# Shaping a minibinder against an archaeal ubiquitin-like domain

The target is an archaeal ubiquitin-like domain-containing protein, possibly just one domain of it.

Target sequence: MMMRVKIVSAIGGDAWDMDVRPDMKIKKVKEEVAKRKKVPEDAISIAFRGFQVNDDRTIEELGVEEGDKLYVIVRATGG

Starting 85-residue binder: SEEEEREEKRDIHEAIVLTIIFAILALLPAGVSSEELKRKFKTLMRIFNASLRKEKISEGMKREGERRIRRTYREVLKKVKEREQ

In silico complex, binder last:
């Protein structure tokens, strides 16, 4: 079962909805964000409720609920 | 509600601070000179301040975020200068 969360870029103002499963890992969220932002996956970090979250944590482990925001932090590479 | 708004501002402030911190940290493996690091830091601080102004972040939170960013900058600058010796 999917729930809808809001993905928010902290700088630049980009925001979009993403359907996620409770057992989905943050690594999977980063993969989808990387595709959208056209950046390497390892340049992305995800923050939830003010804390950076590990790739191996799942949506349900973090306590993410329908409509919650996940913040995207894109790290400059080589630059 | 006011509580929800304060919580959201805290969350977006943290995301902005982390974005700037990670941009500074990335400059170390990028091999930039201490002069280039200083120039990029000035640019990053302009971005930080503009982002906080857009989000109407309080002066107290702004000062706290700035202290964290400057701490990171000092640590990276130290390592870059050591590399230049």
């Amino acid at each position: 079962m999917m729930m809808r969360v809001k993905i928010v870029s902290a700088i630049g103002g980009d925001a979009w909805d993403m359907d996620v499963r409770p057992d989905m890992k943050i690594k999977k969220v980063k993969e989808e964000v990387a595709k959208r932002k056209k950046v390497p996956e390892d340049a992305i970090s995800i923050a939830f409720r003010g804390f950076q979250v590990n790739d191996d944590r799942t949506i349900e482990e973090l306590g993410v609920e329908e409509g919650d925001k996940l913040y995207v932090i894109v790290r400059a590479t080589g630059g | 509600s006011e509580e929800e708004e304060r919580e959201e501002k805290r969350d977006i402030h943290e995301a902005i601070v982390l974005t700037i911190i990670f941009a500074i940290l990335a400059l170390l493996p990028a091999g930039v000179s201490s002069e280039e690091l200083k120039r990029k830091f000035k640019t990053l601080m302009r971005i930080f301040n503009a982002s906080l102004r857009k989000e109407k972040i309080s002066e107290g939170m702004k000062r706290e975020g700035e202290r964290r960013i400057r701490r990171t900058y000092r640590e990276v600058l130290k390592k870059v200068k050591e590399r230049e010796q």

The site spans target strand residues V8, S9, D14, A15, A47, K69 and Y71 to V74, with adjoining loops and the tail from R75 onward. Nothing here is measured: the structures are predictions, and each effect reflects how their interfaces are rated by computer.

Each variant is built on the best design so far and compared with it. Residues belong to the binder unless marked as the target's. The starting design has no reliable placement on the target, so its side chains have no known partners.

## Along helix 1

Q: What does I12F, an aromatic ring in place of a branched side chain, do?

A: Predicted binding is weaker. The variant also lacks a reliable placement, so contacts cannot explain why.

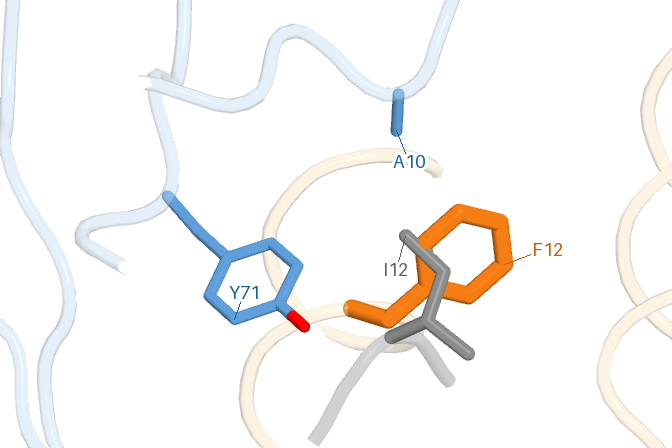
I12F near target A10 and Y71, with the old side chain gray, the new one orange and target residues blue. Here and below, any dashes link polar atoms that lie close in one sampled model; only those that persist from model to model count as bonds in the text.

Q: I12M+E14K+K40R adds flexibility at 12, reverses the charge at 14 and keeps a positive charge in helix 2. What follows?

A: Predicted binding is essentially unchanged, and the position stays uncertain. The starting design is kept.

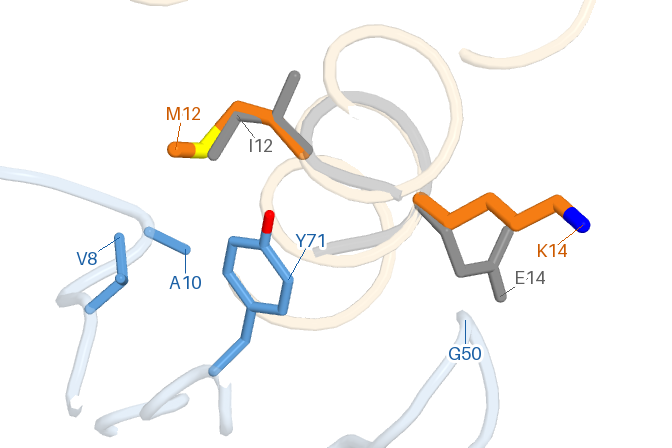
I12M and E14K with target V8, A10, G50 and Y71.

Q: How does D11M+L18V+T19L, which trades two polar side chains for hydrophobic ones and shortens a leucine, fare?

A: It is predicted to bind more weakly. The extra hydrophobic surface yields no dependable interface.

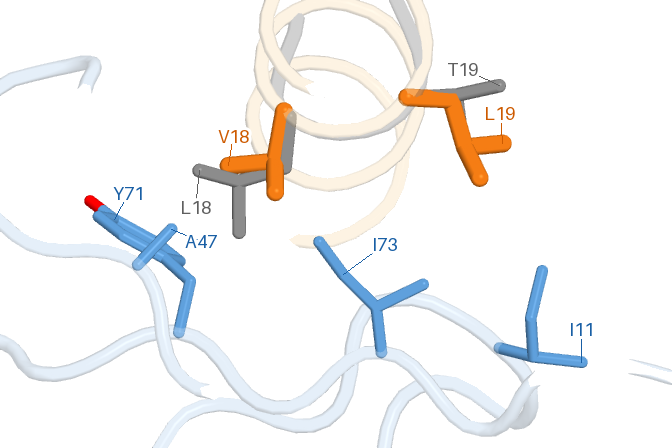
T19L and L18V with target I11, A47, Y71 and I73, the old binder superposed on the new pose.

Q: D11Q+F22S removes a negative charge and an aromatic ring. What is the effect?

A: Predicted binding is weaker. With the placement unresolved, neither loss can be tied to a target partner.

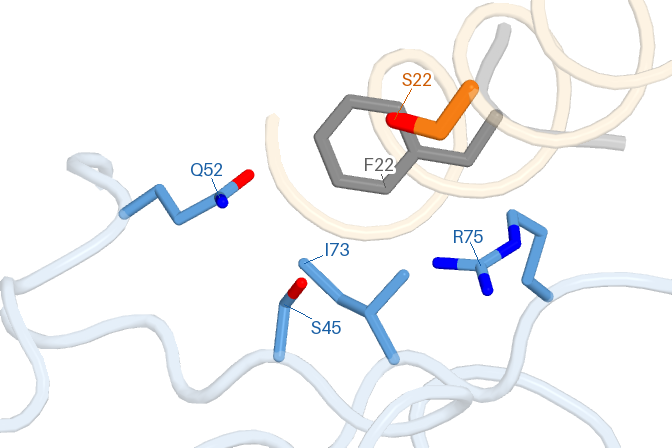
F22S with target S45, Q52, I73 and R75.

Q: What about A15Y+I16L+L27I, which enlarges an alanine and makes two swaps between isomers?

A: This variant is predicted to bind more weakly, without settling on a site. Tyrosine is the biggest change in size, but its effect is not isolated.

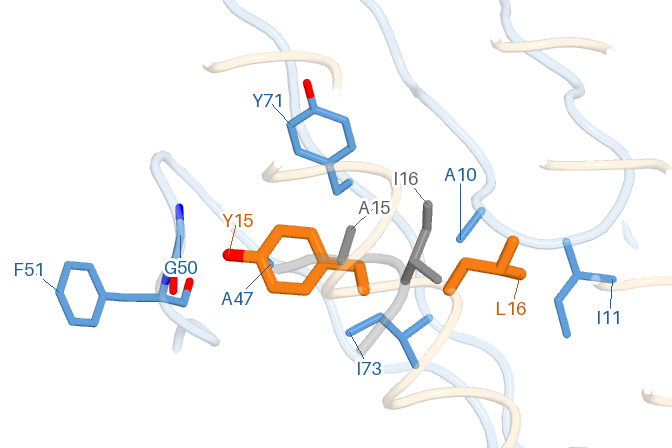
A15Y and I16L with target A10, F51, Y71 and I73.

Q: I16L+L18N+A30T pairs an isomer swap with two new polar groups. How does it compare?

A: Weaker binding is predicted, and there are no trustworthy contacts to account for it.

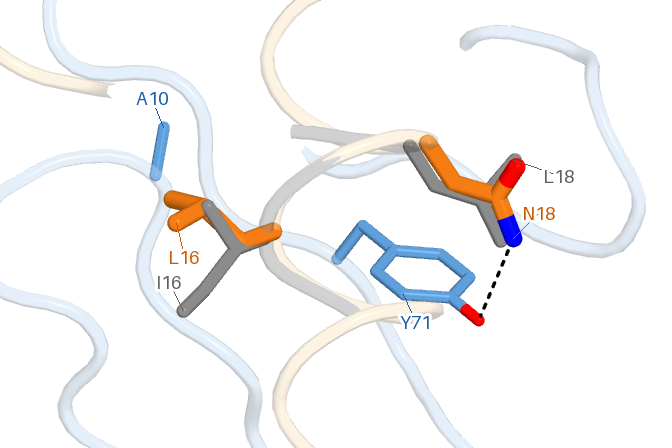
L18N and I16L with target A10 and Y71, the old binder superposed on the new pose.

Q: What happens with I12L, which only moves a side-chain branch?

A: Predicted binding stays about level, as might be expected of similar side chains. The placement remains uncertain.

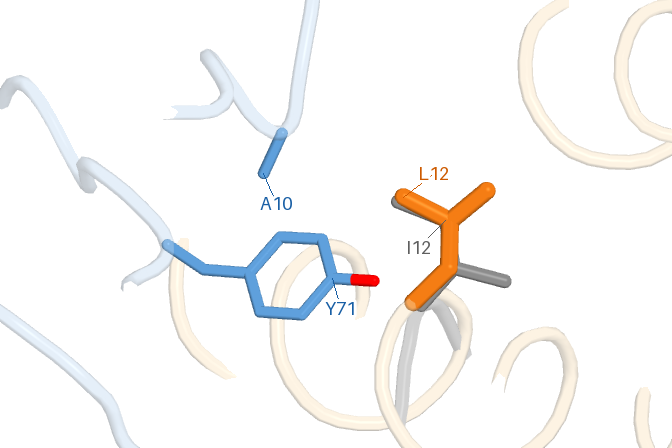
I12L with target A10 and Y71.

Q: How does D11I, a hydrophobic group in place of an acid, affect the design?

A: Predicted binding is weaker. This suggests that aspartate suits the position better, though no partner can be assigned.

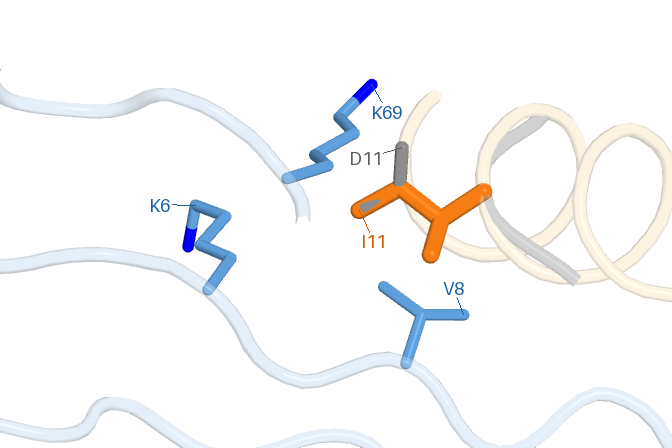
D11I with target K6, V8 and K69, the old binder superposed on the new pose.

Q: E14Q+L18V+I47Q neutralizes an acid, shortens a leucine and makes a helix 2 position polar. What results?

A: The variant is predicted to bind more weakly. Its position is too uncertain to show why.

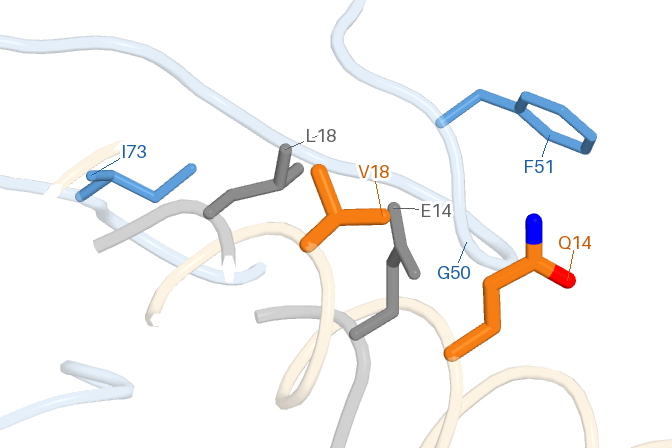
L18V and E14Q with target G50, F51 and I73.

Q: What comes of I16M+F22L, which reshapes two hydrophobic side chains?

A: There is little change in predicted binding, and no defined interface appears. The variant is not kept.

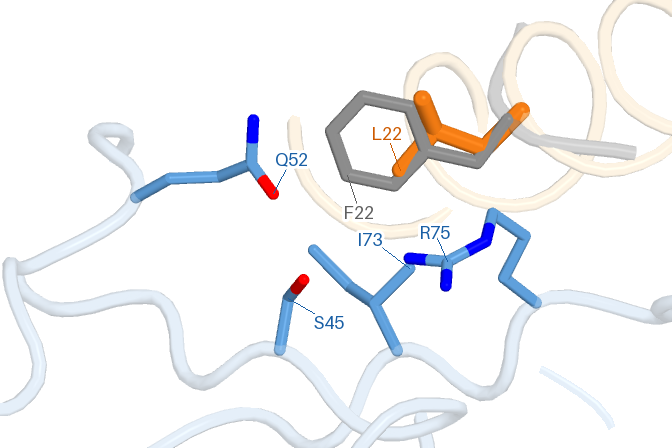
F22L with target S45, Q52, I73 and R75.

Q: What does E14L, from charged to hydrophobic, do alone?

A: It weakens predicted binding, for reasons the unresolved contacts leave open.

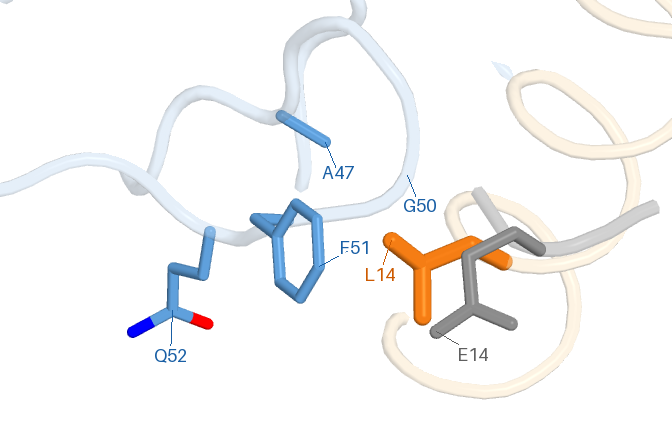
E14L with target A47, G50, F51 and Q52.

Q: How does I16L+A30K, an isomer swap plus a long, positive side chain, fare?

A: Predicted binding is stronger, and this becomes the best design so far. The binder now has a defined position, with L16 resting against target A10 and K30 grazing target G79. Leucine may fit the small alanine well, and it favors a helix more than isoleucine does. Yet I16L also appeared in two variants with weaker predicted binding, and neither substitution is tested alone.

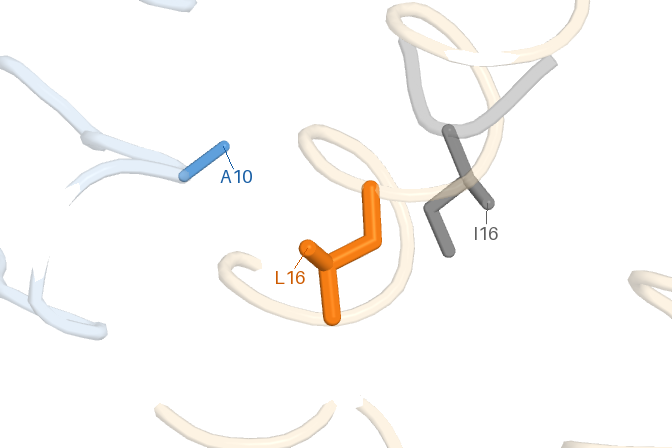
I16L beside target A10.

## Helices 2 and 3

Q: N49 in helix 2 and V80 in helix 3 make no consistent contact with the target. What does N49Y+V80I do?

A: Predicted binding is about the same, and the variant is set aside. Both new side chains also lack lasting contacts, which may explain the indifference. Elsewhere, D11 loses a salt bridge to target K6.

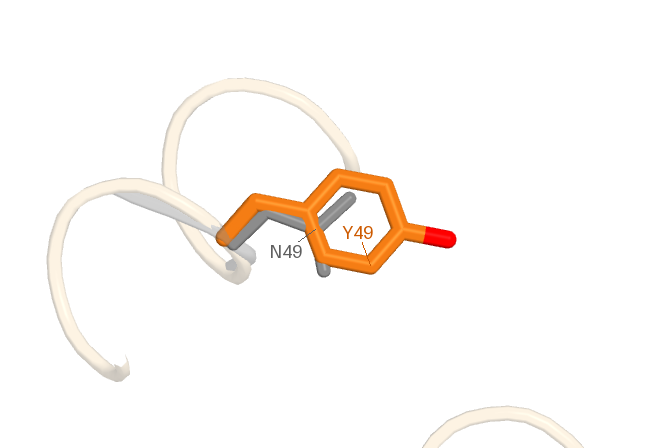
N49Y, with no target residue near enough to draw.

## Helix 1 across the target's strands and loops

Q: E7 forms a salt bridge with target K69, and I12 lies against target G13. What is the effect of E7I+I12Q?

A: The variant is predicted to bind more weakly and loses its defined position. Isoleucine cannot pair with lysine's charge, and glutamine may be a poorer cover for the glycine backbone. Either could contribute.

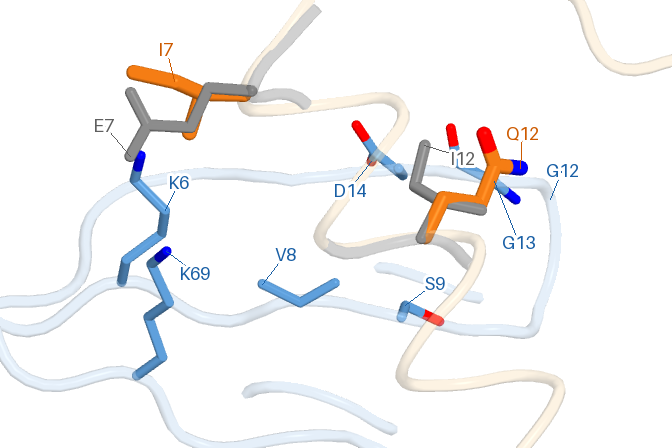
I12Q and E7I with target K6, G13, D14 and K69, the variant superposed on the earlier design's pose.

Q: T19 sits against target I73 and V74. What happens with T19L?

A: Predicted binding is much weaker, and the binder no longer docks reliably. Leucine might seem a natural partner for these hydrophobic residues, but a strand also presents polar backbone groups. Its branched, nonpolar end may fit poorly there or cover those groups without hydrogen bonding to them.

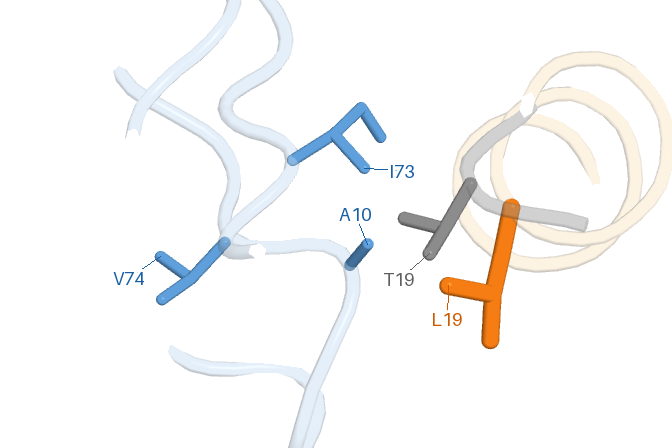
T19L with target A10, I73 and V74.

Q: I12 contacts target G13, while E14 leans on target Y71. How does I12V+E14L compare?

A: Weaker binding is predicted, with no dependable placement. Valine may fall short of the glycine, and leucine lacks glutamate's polar tip. E14L alone also weakened predicted binding in the starting design, making it a plausible contributor.

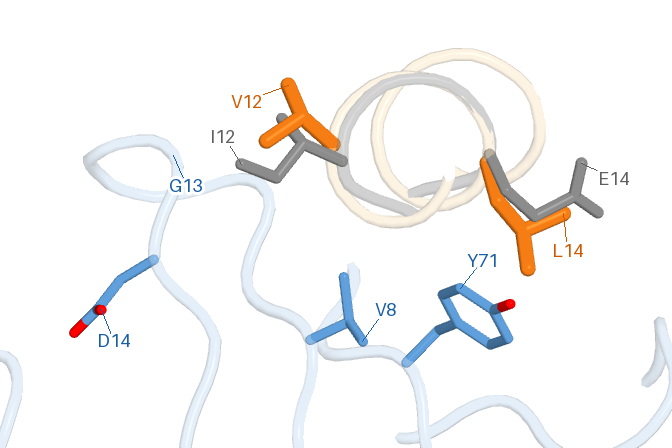
E14L and I12V with target V8, G13, D14 and Y71, the variant superposed on the earlier design's pose.

Q: R10 and A23 have no regular target partners, and T19 touches target I73 and V74. What does R10E+T19Q+A23W do?

A: It is predicted to bind more tightly and becomes the best design so far. Q19 keeps threonine's contacts and adds a hydrogen bond to the backbone of target V74. W23 bonds to that backbone too, while lying against target V74 and A76. E10 has no lasting partner. Elsewhere, F22 gains contact with target A47, and L16 loses target A10.

Glutamine and tryptophan both combine packing surface with a hydrogen-bond donor, which probably suits this strand end and fits leucine's poor showing at 19. The three substitutions arrive together, so the credit cannot be divided.

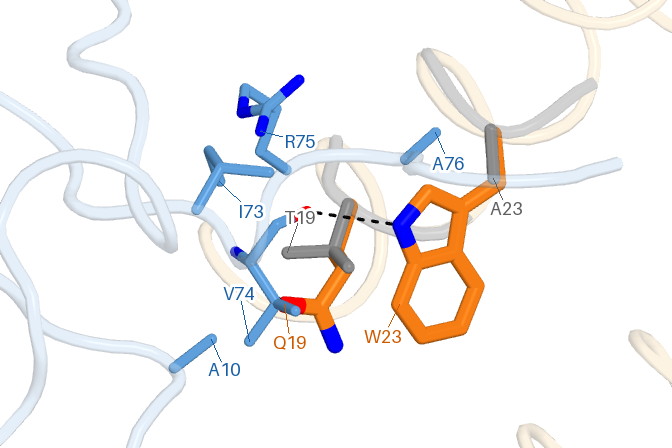
T19Q and A23W with target I73, V74, R75 and A76.

Q: D11 touches target V8 and K69, forming a salt bridge with the lysine. A15 nestles against target A10 and Y71. What follows from D11Q+A15L?

A: The variant is predicted to bind far more weakly, and its placement becomes uncertain. Glutamine gives up the charge pairing, and leucine may overfill a space suited to alanine. Earlier changes at both positions also accompanied weaker predicted binding, but this pair does not separate the two effects.

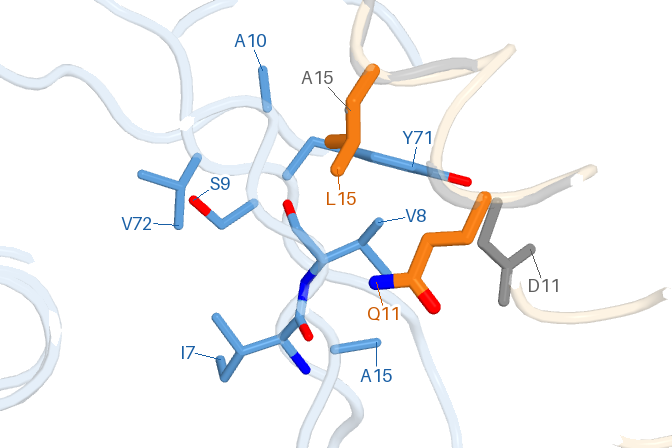
A15L and D11Q with target V8, A10 and Y71, the variant superposed on the earlier design's pose.

## Helix 2

Q: K54 has no persistent contact with the target. What does K54A do?

A: Predicted binding is stronger, and the substitution is kept. A54 has no regular partner either, but L16 regains contact with target A10. Alanine may steady helix 2 and indirectly adjust helix 1, though the contacts do not establish a cause.

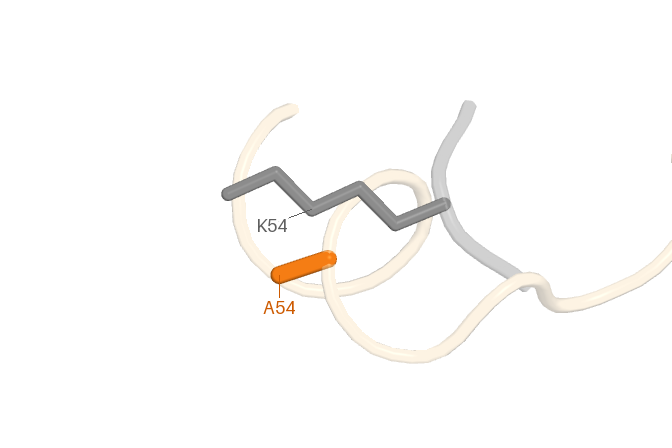
K54A, with no target residue close enough to show.

## The whole interface

The best design overall carries R10E+I16L+T19Q+A23W+A30K+K54A. It is predicted to bind far more tightly than the start, with a confidently modelled interface.

Final sequence: SEEEEREEKEDIHEALVLQIIFWILALLPKGVSSEELKRKFKTLMRIFNASLRAEKISEGMKREGERRIRRTYREVLKKVKEREQ

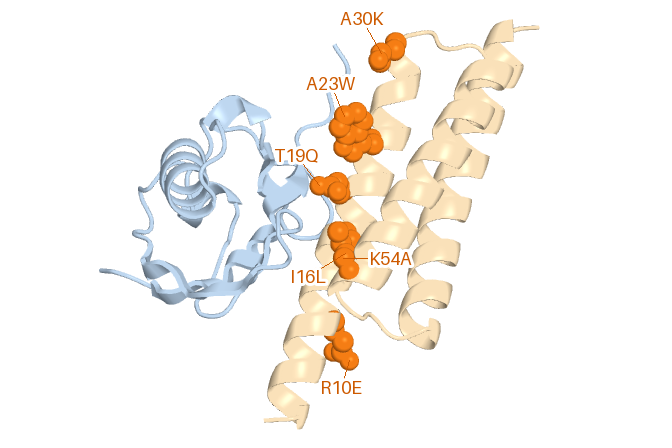
The final complex, with the target pale blue, the binder pale orange and side chains that differ from the start as orange spheres.

## What this target wants

The predictions favor one helix laid across the site. Near its start, they favor an acid at 11 to pair with target K69, hydrophobic I12 against target G13, and small A15 alongside L16 at target A10. E14 and L18 rest on target Y71, and E8 touches target A15.

Farther along, aromatic F22 covers target A47, G50, F51, Q52 and I73. At 19 and 23, the predictions favor side chains that both pack and hydrogen bond to the backbone of target V74, as glutamine and tryptophan do. K30 reaches target G78 in the tail, and alanine is favored over lysine at 54, away from the interface.

The clearest thing to avoid is leucine at 19. The predictions also disfavor removing the acid at 11, leucine at 14 and phenylalanine at 12. Bulk at 15 and smaller side chains at 18 look unfavorable too, although that evidence comes only from combined substitutions.